The target is a RelE/ParE family toxin from a type II toxin-antitoxin system of Sphingomonadales, with the sequence: MASVIWRQEALDELDAIIVYIKGFDPSAAVKTGGRLIALGQSLVDFPRRGRPMGDGLRELTSVPPYIIRYHVVDEAVHILSVRHGARLLD

The binder is a nanobody (VHH) of 117 residues, starting as: EVQLVESGGGLVQPGGSLTLSCAASGFISSFLISAWYRQAPGKKRELVAFITSSGDTYYMDSVKGRFTISRDNAKNSVYLQMNSLRAEDTAVYYCAALSRKLGRFSWGQGTLVTVSS

Co-folded model of the target and the binder:
Amino acid sequence: MASVIWRQEALDELDAIIVYIKGFDPSAAVKTGGRLIALGQSLVDFPRRGRPMGDGLRELTSVPPYIIRYHVVDEAVHILSVRHGARLLD
Amino acid sequence: EVQLVESGGGLVQPGGSLTLSCAASGFISSFLISAWYRQAPGKKRELVAFITSSGDTYYMDSVKGRFTISRDNAKNSVYLQMNSLRAEDTAVYYCAALSRKLGRFSWGQGTLVTVSS
């Protein structure tokens, strides 16, 4: 089992996503926030389940439109960012 | 350092109720979320419910309407009220919290809930 560490930037981004959605639909904010947290925490059991992106980076994409980027170092998963997929393409 | 201690598990008949409690060593108001997970024998640990710092709640589909998560900042505790219990609810229940400061989940030791006649 891997340890999962959310970098502060990723936590700030997650919080901002929740706050943003809450402005339109508070119940959707909680559902989306919960799904993103659960998705990131699934890496405890399956640290390499994310799509490889090169340079050791991996992506989790199953809570669209948001993408979690992470890498695995020394049996620890570091969650680096949580961002809207359209912003990553810019 | 955050420590979480669960209590309230036990043997209960189908249709019965239990309240699980989770006492935290740090301020629960500093958690991004507080959650209950469960793990049945031979199964993966699964999210049951969570509550955010603002008080918003989420439940897995199979417990929605039967379980209620709550917190009491004054007692520094998180609760799971479980009603209409079924055999498939039998599991070790874990309290968990995502600490904004640490960037990781903290986990309790678990409390066993057995639903059996």
């Amino acid at each position: 089992m891997a340890s999962v560490i959310w970098r502060q930037e990723a936590l700030d981004e997650l919080d901002a996503i929740i706050v943003y959605i809450k402005g339109f639909d508070p119940s959707a904010a909680v559902k989306t926030g919960g799904r993103l947290i659960a998705l990131g925490q699934s890496l405890v059991d399956f640290p390499r389940r994310g799509r490889p992106m090169g340079d050791g980076l991996r992506e989790l994409t199953s809570v669209p439109p948001y993408i979690i980027r992470y890498h695995v170092v020394d049996e620890a998963v570091h969650i680096l960012s949580v961002r809207h997929g359209a912003r990553l393409l810019d | 350092e955050v420590q979480l201690v669960e209590s309230g598990g036990g043997l209960v008949q189908p249709g019965g109720s239990l309240t699980l409690s989770c006492a935290a060593s740090g301020f629960i108001s500093s958690f991004l979320i507080s959650a209950w997970y469960r793990q049945a024998p031979g199964k993966k640990r699964e999210l049951v419910a969570f509550i955010t710092s603002s008080g918003d709640t989420y439940y897995m589909d199979s417990v929605k309407g039967r379980f209620t998560i709550s917190r009491d900042n004054a007692k520094n505790s998180v609760y799971l009220q479980m009603n209409s219990l079924r055999a498939e609810d039998t599991a070790v229940y874990y309290c968990a919290a995502l600490s904004r400061k640490l960037g990781r989940f903290s986990w309790g030791q678990g409390t066993l809930v057995t639903v059996s006649s």

The site is a mainly helical face of the toxin, bordered by a strand that carries Trp6. At the start, binder Ile33 and Phe105 rest on target Ile37, and Phe105 also reaches Gln41. In the binder's CDR2, Phe50 covers target Val30 and Gly34, Asp56 forms a salt bridge with Lys22, and Tyr58 lies against Lys31. In CDR3, Arg100 pairs with target Asp15, and Gly103 makes a backbone hydrogen bond with Trp6.

Structures and binding outcomes alike are computed, and none has been measured. Numbering runs sequentially along each chain and follows no antibody scheme. Each trial is made on, and compared with, the best design so far, called the parent.

## Trial 1: Tyr58Arg and Leu98Ile

For Tyr58Arg with Leu98Ile, predicted binding to the target is lower. In the parent, Tyr58 leans on target Lys31, while Leu98 of CDR3 grazes target Trp6 and Leu11. The variant has no reliable modelled placement, so its contacts are unknown. A positive charge beside a lysine may be unfavorable, but the two replacements cannot be separated here. Neither is kept.

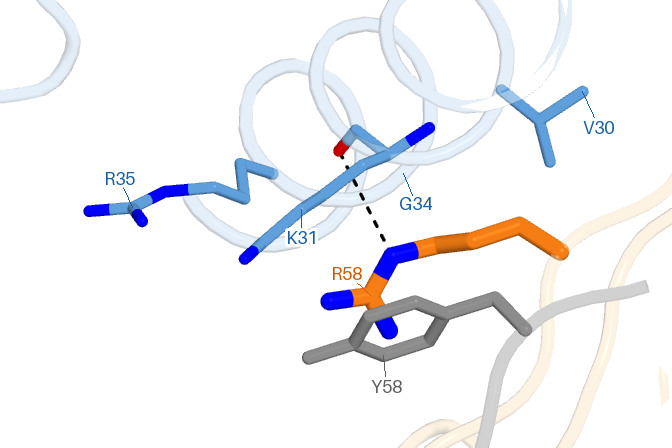
Tyr58Arg near target Val30, Lys31, Gly34 and Arg35, with the old side chain gray, the new one orange and target residues blue. The close-ups each come from a single predicted structure, whose polar contacts are dashed; the text counts only contacts that most of the models share.

## Trial 2: Tyr58Trp and Gly103Arg

Were the binder to take on Tyr58Trp and Gly103Arg, the expected result would be little change in binding. The ring at position 58 trades target Lys31 for Val30. Arg103 preserves the backbone pairing with target Trp6, adds a hydrogen bond to that residue's backbone, and lies along Trp6, Gln8 and Leu11. These added contacts either contribute little or are offset by the change of ring. The parent stands.

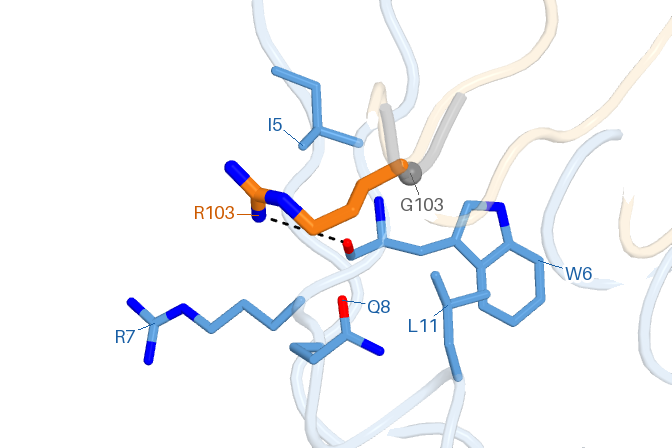
Gly103Arg beside target Trp6, Arg7, Gln8 and Leu11.

## Trial 3: Thr52Ser and Lys101Ser

With Thr52Ser and Lys101Ser in place, the target is predicted to be engaged about as well as by the parent. Position 52 in CDR2 makes no lasting contact as threonine or serine, and position 101 in CDR3 only brushes target Gln8 in either form. The lost methyl group and positive charge appear dispensable. Neither replacement is carried forward.

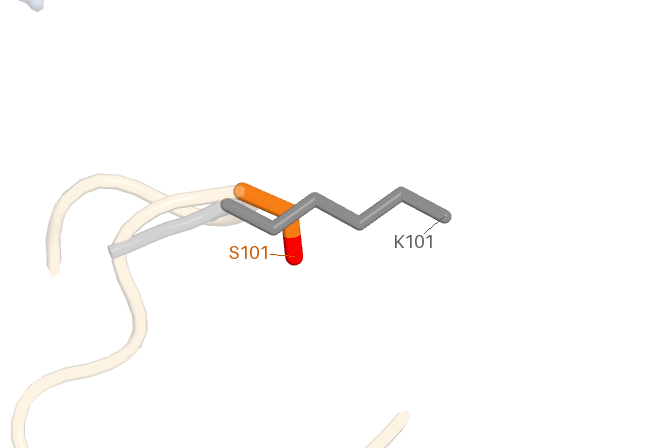
Lys101Ser, with no target residue near enough to be drawn.

## Trial 4: Lys101His

For Lys101His, computed binding is essentially steady. The lysine's faint contact with target Gln8 disappears, and histidine finds no regular partner. Together with the serine variant, this suggests that the side chain at binder position 101 has little part in recognition. The parent keeps its lysine.

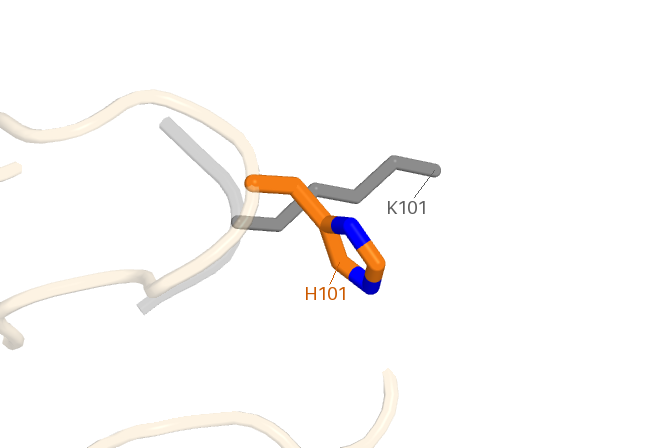
Lys101His, with no target residue within drawing distance.

## Trial 5: Ser54Met and Gly103Leu

Were the binder to adopt Ser54Met and Gly103Leu, the predicted result would be a loss of binding. In the parent, Ser54 of CDR2 just reaches target Lys22, and Gly103 pairs with the backbone of Trp6. Both replacements put nonpolar bulk near polar interactions, which may disturb them. The variant cannot be placed with confidence, so the cause stays open, and both are dropped.

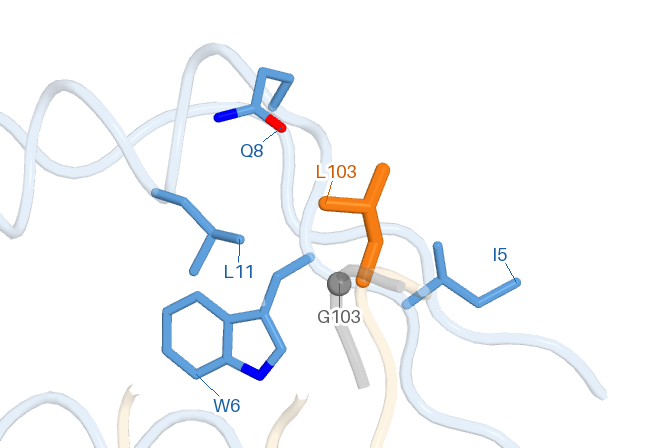
Gly103Leu beside target Ile5, Trp6, Gln8 and Leu11.

## Trial 6: Thr57Ile and Gly103Gln

With Thr57Ile and Gly103Gln in place, the target is predicted to be engaged better than by the parent. Position 57 in CDR2 skims target Val30 before and after. Gln103 retains the backbone pairing with target Trp6, adds a hydrogen bond to the same backbone, and settles against Gln8. An amide is well suited to the exposed edge of a strand. Still, arginine makes similar contacts in trial 2 without a net gain, and neither replacement is tested alone. The pair passes into the new parent.

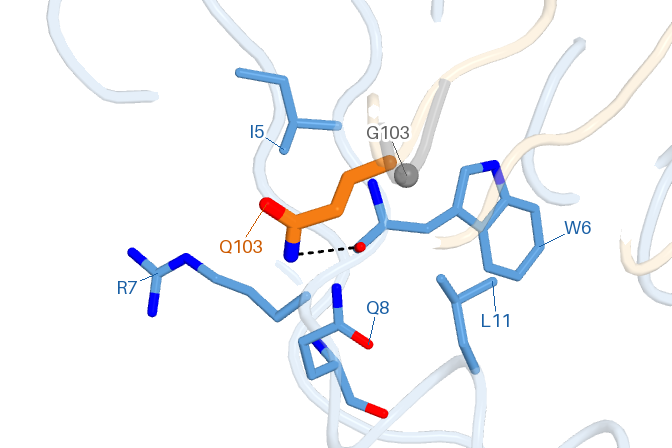
Gly103Gln beside target Trp6, Arg7, Gln8 and Leu11.

## Trial 7: Phe50Trp and Leu98Ile

For Phe50Trp with Leu98Ile, predicted binding is much lower. The parent's Phe50 lies over target Val30 and Gly34, and its Leu98 now presses on Trp6 and Leu11. Glycine lets a ring approach a helix closely, and a larger indole may not fit there. Isoleucine, branched near the backbone, may also fit poorly, and it appears in the losing pair of trial 1 as well. No dependable complex emerges to distinguish these explanations, and the parent stays.

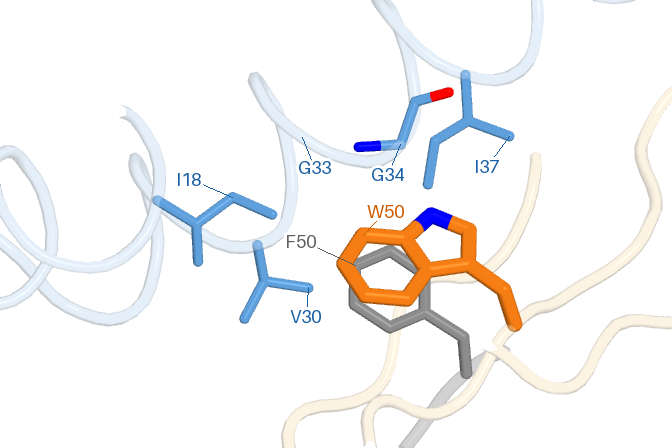
Phe50Trp among target Ile18, Val30, Gly33, Gly34 and Ile37.

## Trial 8: Tyr58Arg

Were the binder to take on Tyr58Arg alone, the expected result would be a large loss of binding. Tyrosine spans target Val30 and Lys31 in the parent, whereas the arginine variant finds no convincing position on the toxin. This time the effect belongs to a single replacement. A neutral ring probably suits the valine and the hydrocarbon stem of the lysine better than a flexible cation does, consistent with the tolerance of tryptophan in trial 2. Tyr58 is retained.

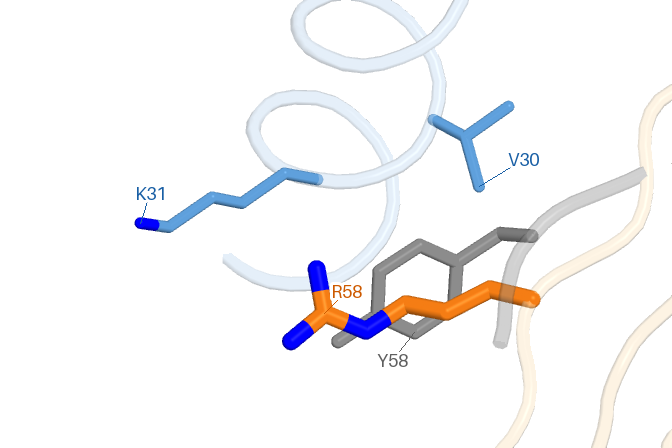
Tyr58Arg beside target Val30 and Lys31.

## Trial 9: Phe31Ile

With Phe31Ile in place, modelled engagement of the target is better than the parent's. This CDR1 position has no persistent contact with either side chain, and the differences appear elsewhere. Binder Leu32 comes to rest on target Leu11, Phe50 exchanges target Val30 for Gly33, and Arg100 gains a hydrogen bond to target Gln8. The benefit is presumably indirect, perhaps through the way the loop sits. This variant becomes the parent.

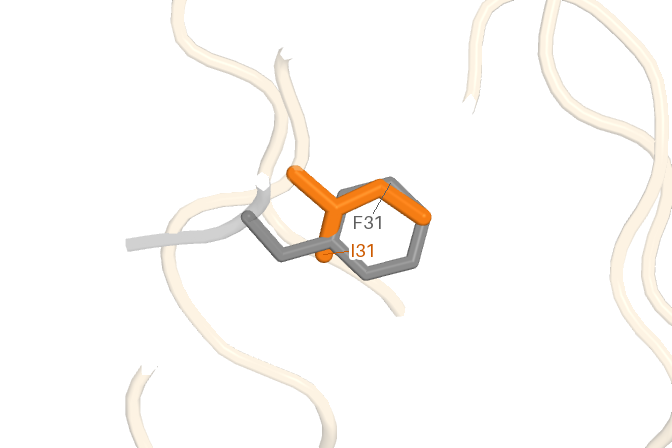
Phe31Ile, with no target residue close enough to appear.

## Trial 10: Leu102Glu

For Leu102Glu, predicted binding is about level. Neither side chain at this CDR3 position holds a contact with the toxin, which may be why a new charge is tolerated. Elsewhere, binder Asp56 gains packing against target Lys22, while Arg100 loses its recent hydrogen bond to target Gln8. The parent keeps Leu102.

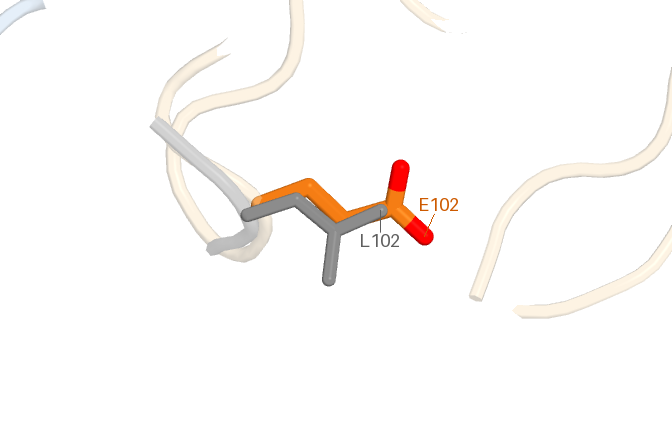
Leu102Glu, with no target residue in drawing range.

## Trial 11: Leu32Phe and Thr52Ser

Were the binder to acquire Leu32Phe and Thr52Ser, the predicted result would be an improvement in binding. Where Leu32 of CDR1 meets target Leu11, Phe32 covers Leu14 and Asp15, a turn further along the helix. Binder Asp56 closes on target Lys22, and Arg100 recovers a salt bridge with target Asp15 while giving up a hydrogen bond to Gln8. The broad ring is the likelier cause, since position 52 still has no stable contact and its serine is part of the neutral pair in trial 3, but Phe32 is not tested alone. Both replacements enter the parent.

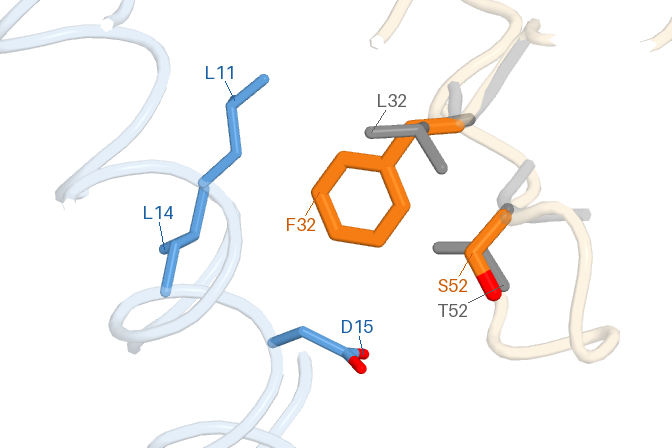
Leu32Phe and Thr52Ser, shown with target Leu11, Leu14 and Asp15.

## Trial 12: Ile57Asp and Leu98Thr

With Ile57Asp and Leu98Thr in place, the target is predicted to be engaged far worse than by the parent. Asp57 loses the light touch on target Val30, and the smaller, polar Thr98 keeps target Leu11 but releases Trp6. The binder shifts, pulling Phe32 and Ile33 from their partners. Its Phe50 and Tyr58 now meet target Ile18 and its Ser53 hydrogen-bonds to Asp15, evidently without compensating. Lost nonpolar packing at position 98 is a plausible cause, though the new charge may contribute. The pair is discarded.

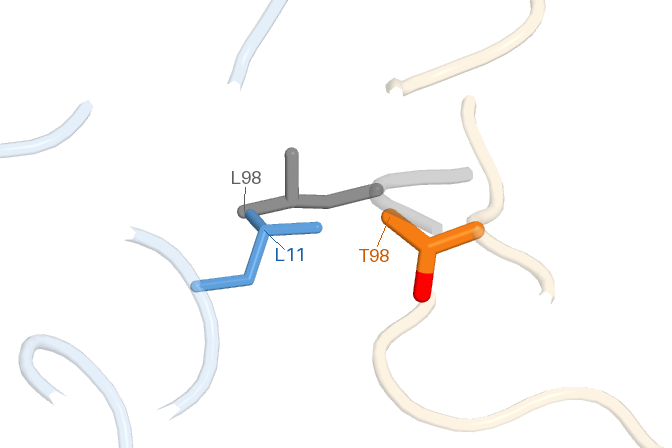
Leu98Thr beside target Leu11, with the old binder superimposed on the new pose.

## Trial 13: Asp56Ser

For Asp56Ser, computed binding is much lower. The parent's aspartate both lies against target Lys22 and forms a salt bridge with it. Serine, shorter and uncharged, makes only glancing contact with target Lys22 and Val30. As no other residue is replaced, the result points to this charge pair as a major support of the interface. Asp56 stays.

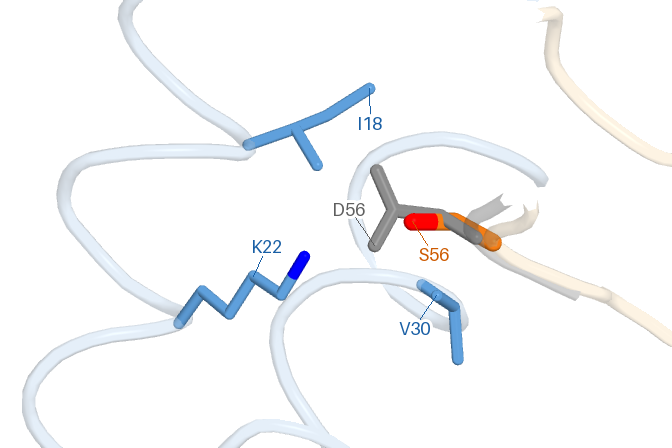
Asp56Ser near target Ile18, Lys22 and Val30.

## Trial 14: Phe32Ser and Tyr58Ala

Were the binder to take on Phe32Ser and Tyr58Ala, the expected result would be a severe loss of binding. Ser32 no longer holds target Leu14 and Asp15. Where Tyr58 covers target Val30, Lys31 and Gly34, alanine merely brushes Lys22, Pro26 and Val30. The binder slides, bringing its Tyr37 onto target Gly34 and Ile37 while its Ile33, Leu47 and Phe50 lose contacts. Removing both rings probably takes away surfaces that set its orientation. The parent is unchanged.

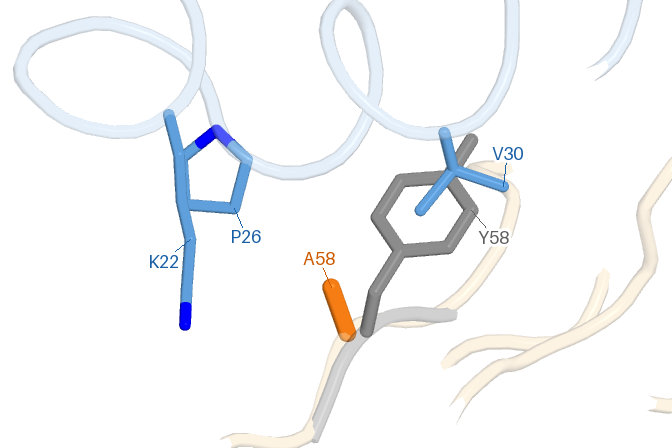
Tyr58Ala near target Lys22, Pro26 and Val30, with the old binder superimposed on the new pose.

## Trial 15: Ile57Trp and Arg100Asn

With Ile57Trp and Arg100Asn in place, predicted engagement is far poorer than the parent's. In the parent, Arg100 bridges target Asp12 and Asp15, lies on Leu11 and makes a backbone hydrogen bond to Gln8, while Ile57 scarcely reaches target Val30. Asparagine lacks the charge and length for those salt bridges. That is a likely explanation, but the variant has no trustworthy placement, and the bulky tryptophan may also interfere. Neither replacement is kept.

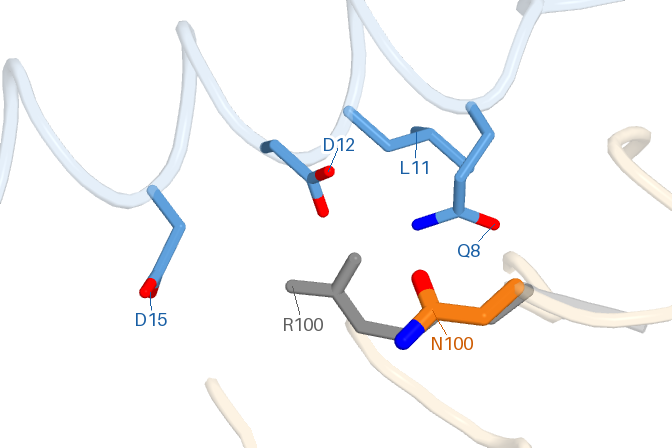
Arg100Asn among target Gln8, Leu11, Asp12 and Asp15.

## Trial 16: Phe32Val and Ile33Ala

For Phe32Val with Ile33Ala, predicted binding is sharply lower. Both CDR1 side chains remain nonpolar, yet Val32 loses target Leu14 and Asp15, and Ala33 loses Ile37. Binder Asp56 also gives up its packing on target Lys22. Hydrogen bonds return from Arg100 to target Gln8 and from Gln103 to the Trp6 backbone, without making up the deficit. Reach seems to matter as well as hydrophobicity, although each position's share is unknown. The parent stands.

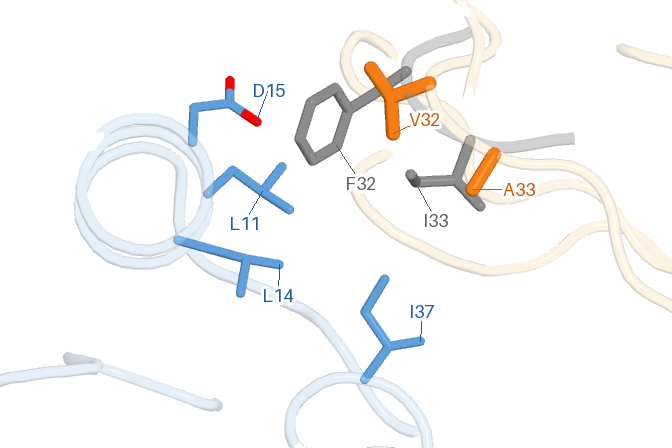
Phe32Val and Ile33Ala, shown with target Leu11, Leu14, Asp15 and Ile37.

## What the site favors

The best design overall comes from trial 11 and is predicted to bind far better than the starting nanobody. It carries Phe31Ile, Leu32Phe, Thr52Ser, Thr57Ile and Gly103Gln.

Its sequence is: EVQLVESGGGLVQPGGSLTLSCAASGFISSIFISAWYRQAPGKKRELVAFISSSGDIYYMDSVKGRFTISRDNAKNSVYLQMNSLRAEDTAVYYCAALSRKLQRFSWGQGTLVTVSS

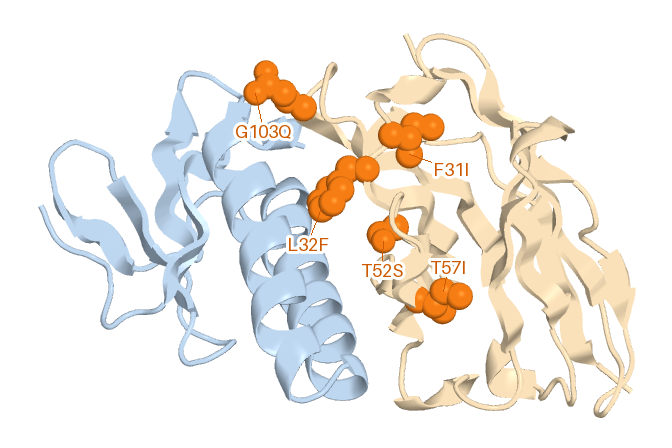
The final complex, with the target pale blue, the binder pale orange and the side chains that differ from the start as orange spheres.

The predictions favor broad nonpolar coverage of the toxin's helices. In CDR1, this means an aromatic ring at position 32 for target Leu14 and Asp15, and a sizeable aliphatic residue at 33 for Ile37. Binder Phe50 covers target Gly33, Gly34 and Ile37, and a neutral aromatic at 58 spans Val30, Lys31 and Gly34. In CDR3, Leu98 meets target Trp6 and Leu11. Binder Phe105 on target Ile37 and Gln41, framework Leu47 on Gly34 and Ala38, and framework Lys44 on Phe46 extend the surface, though no trial tests them.

Around this packing, the models favor complementary polar groups: an acid at binder position 56 for target Lys22, and a long cation at 100 for Asp12 and Asp15. Glutamine at 103, favored jointly with Ile57, keeps the backbone pairing with target Trp6 and rests on Gln8, although its extra hydrogen bond comes and goes. Binder positions 52, 101 and 102 tolerate the replacements tried, while isoleucine is preferred to phenylalanine at 31 despite having no lasting contact.

The clearest replacements to avoid are arginine at 58 and serine at 56, each of which alone greatly lowers predicted binding. Paired trials also argue, less decisively, against shrinking residues 32, 33 and 58, enlarging Phe50, replacing Leu98 with isoleucine or threonine, removing the charge at 100, and combining methionine at 54 with leucine at 103.